# Mutating a minibinder against a bacterial rhodanese domain-containing protein

The target is a bacterial rhodanese domain-containing protein.

Target sequence: MNKLAILLISTLPLMASAEGEKTKQVFMSPGVVSIEVMHNDKTVKLQRDQDQDNEISDFYLKTARGKIQPMNPFAPNLVETIGELDMINYVKQKSSGDDSIMVIDTRTPNWVTISGGIPTAVNIPYTKFKKKDKALEIMEDQLGVQVDDVFDFTYAKTLVMYCNGIWCGQTPAAVKALLSYGYPAAKIKYFRGGMQNWKSLGLTTVKL

Starting binder: DEDDESSEEYLKQYRMLSKYISKEKRDAYIKEVKEARKEGKTSRELLKKMKAKGLTELELAFIMLAFQKAEKEDNN

Predicted starting complex, target first:
């Protein structure tokens, strides 16, 4: 064995350890630290917080709130419940110019002011979906539904909908209302984890 | 009830958050709410102001609920 092989063995552990500790990255998804996304004509860096000591908001330290939402509260309607990686993928897809997708923050506006929202989202409070006349306006004006004597959902957007977390009923209420109007279940995605899970991963928020 | 801001739920949340905010801060925040309402400002305008001052999300949620409480008391 030549002396060069011994030197390579002796340096690898130290270099890997030092570089890992100083340059250790928090991955948003497999092999991806960050992406650039568009929110309201501004470039936003979507990533997890790179501070290893970052902590979730003190608001989430309190546990006795809301009601635990079922994994699928919409049976027999087949609305897909999605996770955080799916949510990131929808944000990326919307940001790259897919106007057939709409990300909807269903919270009341004060929540959005307090915590911000997910990049690409539009705030449409769940209460607007519960009022049929208002919901029809939203479906026609924003969701790509043609509203005449009958509803035509041919060009209806895929809705990616969320609220505060697994304890938050605002998205389930909005989804149930949309389904009652005939919105196709296959065009609705329920991000059940919501803002709490998004923030628990240190993911980027924006002003809506 | 699907709304954290329902008539009974907001009072429960207000009392819960009060336990984690000092009396001095609660009194100051309630004063800010009263002054903002007297000036005709919305809860969202006050929340933006207080967020810019660096209040935590827990403190901002308290202010949101205090504002809602003041609104309901004034409307009774």
């Amino acid at each position: 064995m030549n002396k060069l092989a011994i030197l390579l063995i002796s340096t690898l552990p130290l270099m890997a350890s030092a570089e890992g500790e100083k340059t250790k990255q928090v991955f948003m998804s497999p092999g991806v630290v960050s992406i650039e996304v568009m929110h309201n004509d501004k470039t936003v860096k979507l990533q997890r917080d790179q501070d290893q000591d970052n902590e979730i908001s003190d608001f989430y330290l309190k546990t006795a709130r809301g009601k635990i939402q079922p994994m699928n509260p919409f049976a027999p309607n087949l609305v897909e419940t999605i996770g955080e990686l799916d949510m990131i993928n929808y944000v990326k897809q919307k940001s790259s110019g897919d106007d057939s997708i709409m990300v909807i923050d269903t919270r009341t506006p004060n929540w959005v002011t307090i915590s911000g929202g997910i990049p690409t989202a539009v705030n449409i409070p769940y209460t607007k979906f519960k009022k049929k006349d208002k919901a029809l306006e939203i479906m026609e004006d924003q969701l790509g539904v043609q509203v005449d004597d009958v509803f035509d959902f041919t060009y209806a957007k895929t809705l990616v909908m969320y609220c505060n977390g697994i304890w938050c009923g605002q998205t389930p209420a909005a989804v149930k209302a949309l389904l009652s109007y005939g919105y196709p279940a296959a065009k609705i995605k329920y991000f059940r984890g919501g803002m709490q899970n998004w923030k628990s991963l240190g993911l980027t928020t924006v002003k809506l | 009830d699907e709304d954290d801001e329902s008539s009974e739920e907001y009072l429960k949340q207000y009392r819960m958050l009060s336990k984690y905010i000092s009396k001095e801060k609660r009194d100051a925040y309630i004063k800010e709410v009263k002054e903002a309402r007297k000036e005709g400002k919305t809860s969202r305008e006050l929340l933006k102001k207080m967020k810019a001052k660096g209040l935590t999300e827990l403190e901002l949620a308290f202010i949101m609920l205090a504002f809602q409480k003041a609104e309901k008391e004034d409307n009774n």

All structures and binding outcomes here are computational estimates, and none has been measured.

## 1. What does glutamate in place of the binder's Leu58 do?

Computed binding goes down sharply, so the starting design remains the running best. Leu58, on the binder's fourth helix, rests against the target's Asp58 and Phe59, and its backbone hydrogen-bonds to that aspartate. With glutamate, the binder cannot be placed reliably on the target. A plausible reason is that a negative side chain suits neither the acidic aspartate nor the greasy phenylalanine ring.

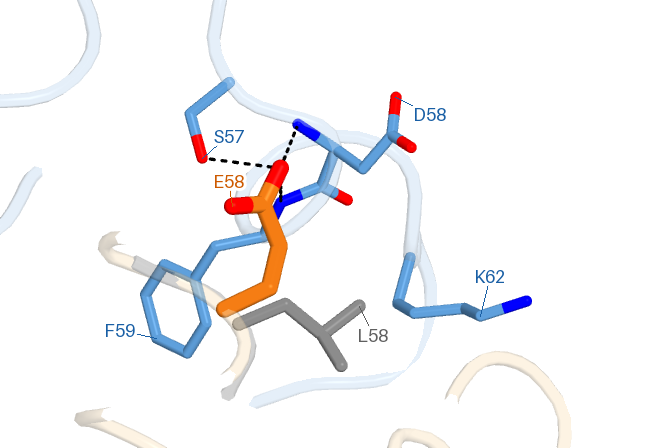
Glutamate (orange) in place of the binder's Leu58 (gray), with the target's Ser57, Asp58, Phe59 and Lys62 in blue. Here and below, any dashes link polar atoms that lie close in one sampled model; the text goes by what most predictions agree on, which may be fewer bonds.

## 2. How does tyrosine fare in place of the binder's Leu65?

This variant comes out ahead in the prediction and becomes the running best. Leu65, further along the fourth helix, has no lasting contact with the target, whereas tyrosine just grazes the target's Trp111. Elsewhere, binder Leu17 meets target Phe59, while binder Glu2 and Asp4 lose packing contacts. Bringing an aromatic ring toward the tryptophan may help, though so light a touch may not be the whole explanation.

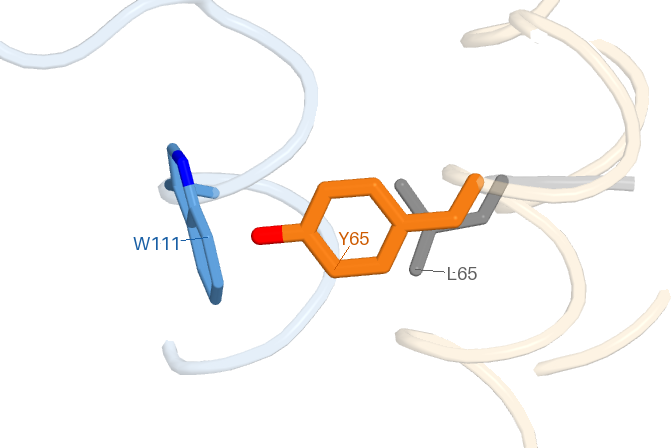
Tyrosine in place of the binder's Leu65, with the target's Trp111.

## 3. What happens with glutamate in place of the binder's Arg44?

The prediction puts it far behind, and the mutation is dropped. From the third helix, Arg44 leans on the target's Pro109 and hydrogen-bonds to target Thr113, while its backbone bonds to target Asn110. Glutamate holds none of these steadily. A negative charge seems poorly tolerated here, and a new hydrogen bond between binder Glu57 and target Ser57 does not make up the loss.

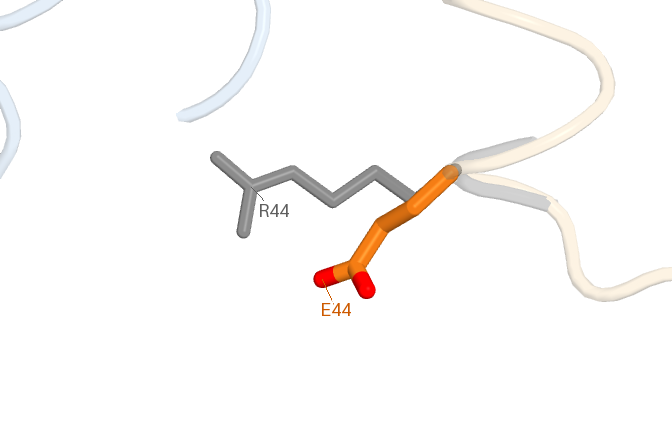
Glutamate in place of the binder's Arg44, with the old binder laid onto the new pose and no target residue near enough to draw.

## 4. What about histidine in place of the binder's Ser43?

Computed binding goes down, so serine stays. Ser43, also on the third helix, hydrogen-bonds to the target's Asn110. Histidine keeps that bond and presses against the same residue, and new hydrogen bonds appear elsewhere. The contacts therefore do not explain the decline, although the larger ring might be awkward to accommodate.

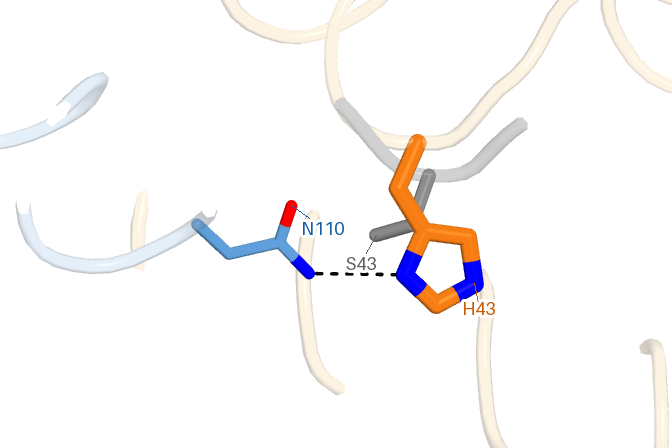
Histidine in place of the binder's Ser43, with the target's Asn110.

## 5. How does asparagine do in place of the binder's Arg44?

Computed binding goes up, and Asn44 joins Tyr65 in the running best. Asparagine preserves arginine's contacts with the target's Pro109, Asn110 and Thr113, and adds hydrogen bonds to the backbone of Pro109 and to Asn110. Its short, neutral amide can both donate and accept hydrogen bonds, which probably suits this polar stretch of target helix. A positive charge is evidently not required.

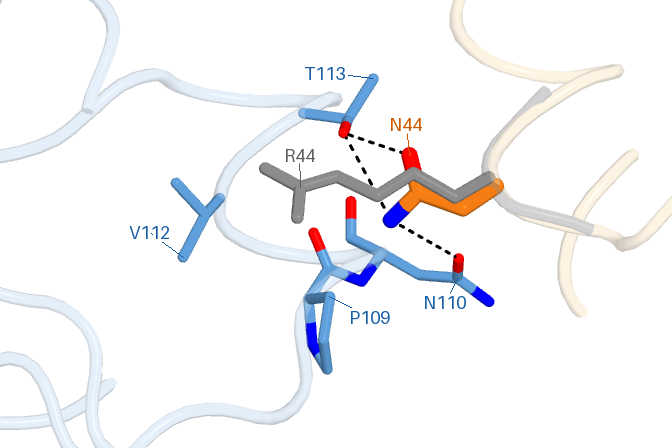
Asparagine in place of the binder's Arg44, with the target's Pro109, Asn110, Val112 and Thr113.

## 6. What does leucine in place of the binder's Glu2 do?

The prediction is about level with the running best, which keeps glutamate. Near the start of the first helix, Glu2 only brushes the target's Gly169 and Gln170. Leucine settles more firmly against Gly169, but that contact appears to count for little.

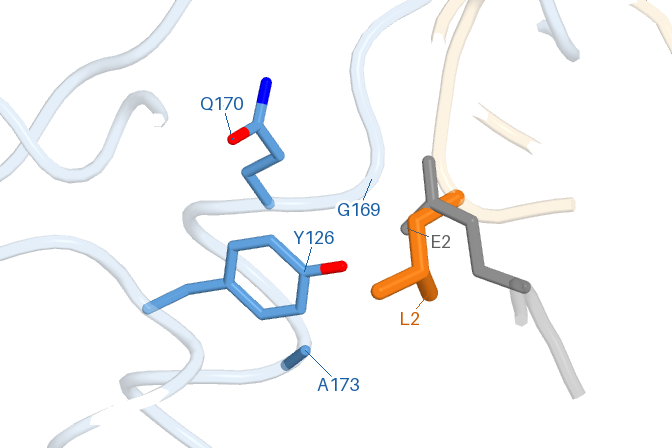
Leucine in place of the binder's Glu2, with the target's Tyr126, Gly169, Gln170 and Ala173.

## 7. What happens with isoleucine in place of the binder's Met64?

This variant comes out far behind in the prediction and is set aside. Met64, on the fourth helix, lies against the target's Asn110, Trp111 and Ile114. Isoleucine retains Asn110 and Ile114 but loses Trp111, and the binder's Leu17, Asn44 and Glu57 also give up packing contacts. Both side chains are hydrophobic, so shape is the likely issue: methionine is long and flexible, while isoleucine is shorter and branches close to the backbone.

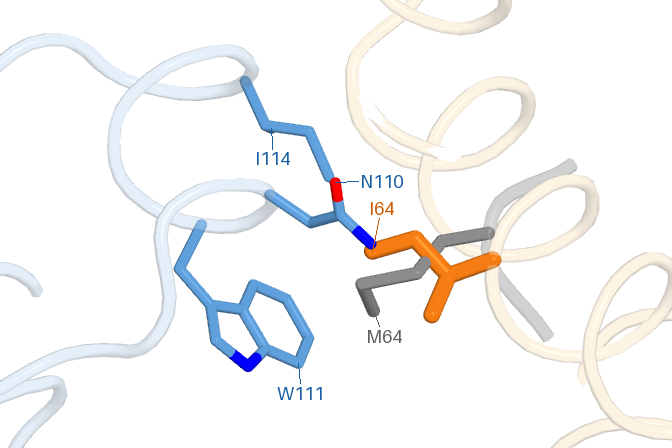
Isoleucine in place of the binder's Met64, with the target's Asn110, Trp111 and Ile114.

## 8. How does tyrosine fare in place of the binder's Lys48?

Computed binding hardly moves, and lysine stays. Lys48, on the third helix, only skims the target's Thr113. Tyrosine makes fuller contact there and reaches target Lys207, but binder Leu17 parts from target Phe59. The gain and the loss may simply cancel.

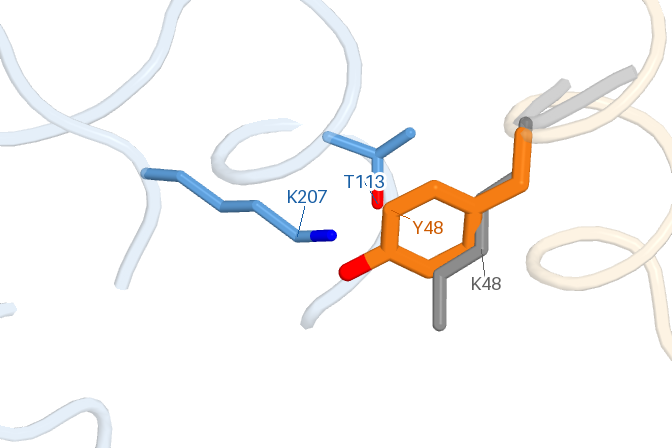
Tyrosine in place of the binder's Lys48, with the target's Thr113 and Lys207.

## 9. What about aspartate in place of the binder's Asn44?

Computed binding goes down steeply, so asparagine is kept. The hydrogen bonds to the target's Pro109, Asn110 and Thr113 disappear, aspartate finds no stable partner, and the binder shifts on the target. Aspartate has nearly the same shape as asparagine, but it is negative and its side chain cannot donate a hydrogen bond to a backbone carbonyl. Together with the glutamate variant, this suggests that the site favors a donor and disfavors an acid.

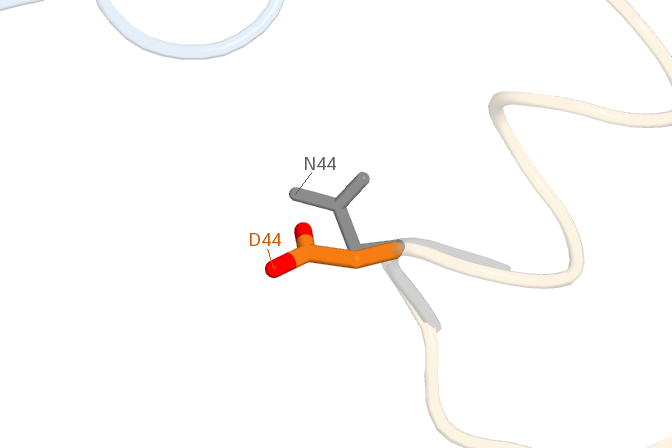
Aspartate in place of the binder's Asn44, with the old binder overlaid on the new pose and no target residue close enough to show.

## 10. What does valine in place of the binder's Leu58 do?

Valine comes out behind in the prediction and is not carried forward. It touches the target's Asp58 and Phe59, as leucine does. Elsewhere, the binder's Glu2 and Tyr20 gain contacts, while its Glu57 loses touch with target Ser115. These changes offer no clear explanation, but the shorter valine may fill the space beside Phe59 less well.

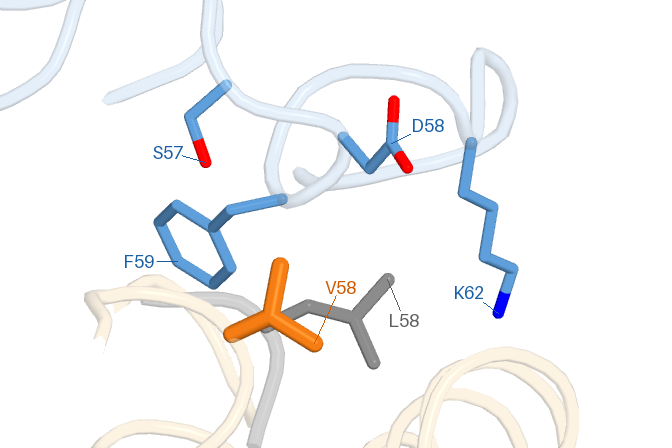
Valine in place of the binder's Leu58, with the target's Ser57, Asp58, Phe59 and Lys62.

## 11. What happens with tyrosine in place of the binder's Glu5?

The prediction is roughly a tie, leaving the running best unchanged. Glu5, on the first helix, sits against the target's Lys67, whereas tyrosine meets target Tyr126. Trading partners with so little effect suggests that this end of the helix contributes little, in line with the mutation at binder position 2.

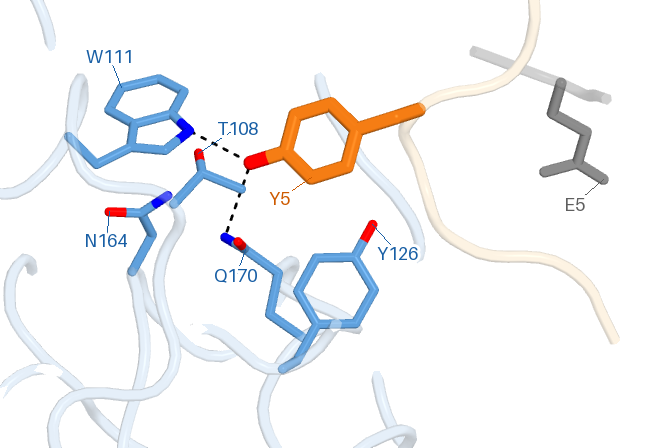
Tyrosine in place of the binder's Glu5, with the old binder laid onto the new pose and the target's Thr108, Trp111, Tyr126, Asn164 and Gln170 drawn.

## 12. How does arginine do in place of the binder's Glu57?

It lands far behind in the prediction, and glutamate stays. Glu57, on the fourth helix, nestles among the target's Ser57, Ile114 and Ser115 and forms a salt bridge with target Lys199. Arginine still touches Ile114, but loses the serines and brings its own positive charge up against Lys199. Turning an attraction into a repulsion is the most likely cause of the drop.

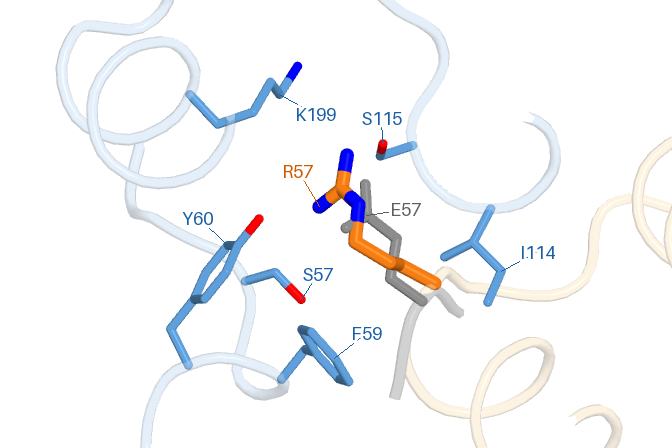
Arginine in place of the binder's Glu57, with the target's Ser57, Phe59, Tyr60, Ile114, Ser115 and Lys199.

## 13. What about alanine in place of the binder's Lys51?

Computed binding stays about the same, and the mutation is not adopted. Lys51 reaches from the third helix to hydrogen-bond with the backbone of the target's Thr113 and Ile114, while alanine keeps only a faint touch on Thr113. Meanwhile, binder Leu47 gains contact with Thr113, and binder Glu57 hydrogen-bonds to target Tyr60. These may compensate, or the lysine's bonds may be worth little more than bonds to water.

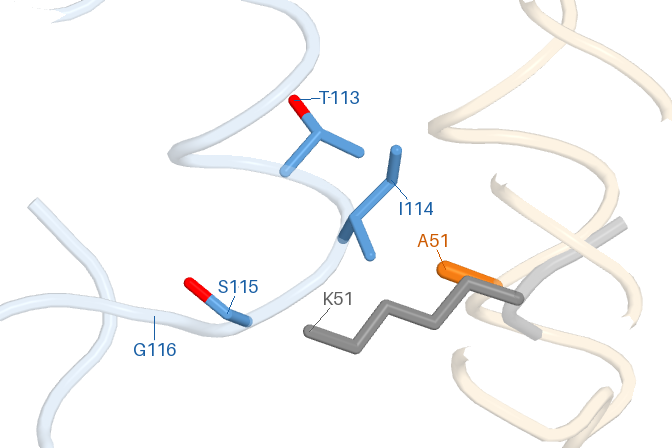
Alanine in place of the binder's Lys51, with the target's Thr113, Ile114, Ser115 and Gly116.

## 14. What does leucine in place of the binder's Met16 do?

Neither side chain pulls ahead in the prediction, so methionine remains. Both lie against the target's Lys62 from the first helix. Lysine has a long hydrocarbon stem beneath its charged tip, and either nonpolar side chain can presumably cover it.

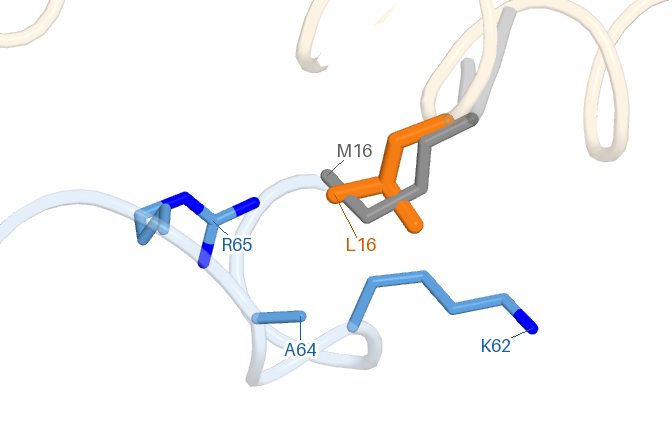
Leucine in place of the binder's Met16, with the target's Lys62, Ala64 and Arg65.

## 15. How does histidine fare in place of the binder's Leu47?

Computed binding goes down by a wide margin, and leucine is retained. Leu47, on the third helix, fits against the target's Asn110 and Ile114, but histidine touches target Thr113 instead. The binder shifts, and its Ser43 and Asn44 lose their hydrogen bonds to target Asn110 and Pro109, respectively. A flat, polar ring is probably a poor substitute for leucine beside the hydrophobic Ile114.

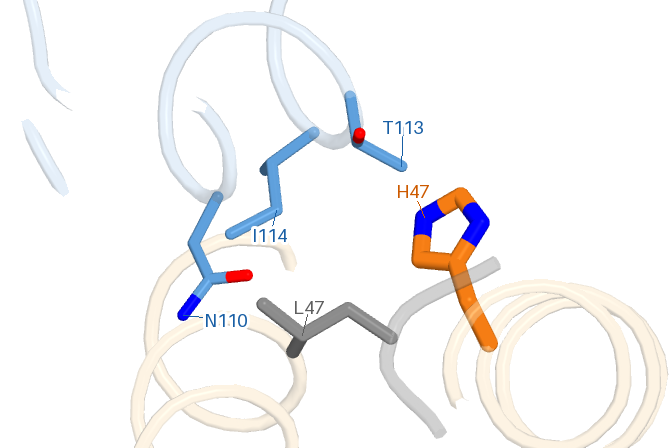
Histidine in place of the binder's Leu47, with the target's Asn110, Thr113 and Ile114.

## What does this target want from a binder?

The best design overall has tyrosine in place of Leu65 and asparagine in place of Arg44. It comes out far ahead of the starting binder in the prediction, and its interface is modelled with confidence.

Final binder: DEDDESSEEYLKQYRMLSKYISKEKRDAYIKEVKEARKEGKTSNELLKKMKAKGLTELELAFIMYAFQKAEKEDNN

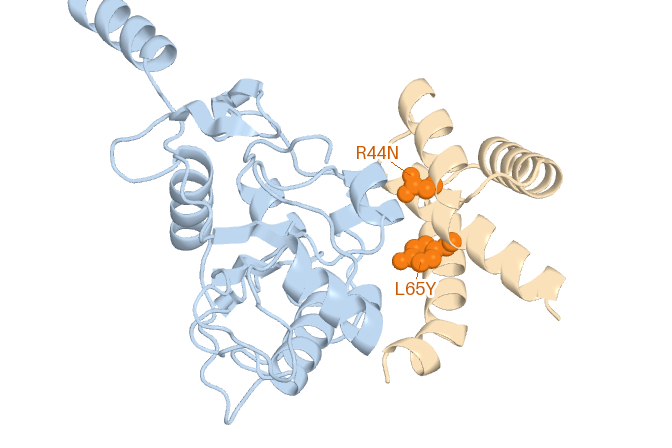
The final complex, with the target in pale blue, the binder in pale orange and the binder's mutated Asn44 and Tyr65 as orange spheres.

The predictions favor an interface carried by the binder's third and fourth helices. On the third, they favor a small hydrogen-bonding side chain at position 43 for target Asn110, a neutral amide at 44 for target Pro109, Asn110 and Thr113, and leucine at 47 against target Ile114. On the fourth, they favor a negative charge at 57 opposite target Lys199, leucine at 58 beside target Phe59, and a flexible methionine at 64 with tyrosine at 65 against target Trp111.

The changes to avoid, by the same predictions, are acids at binder positions 44 and 58, a positive charge at 57, histidine at 43 or 47, and shorter side chains that branch near the backbone at 58 and 64. Binder positions 2, 5, 16, 48 and 51 each tolerate the one mutation tried, with little change in computed binding.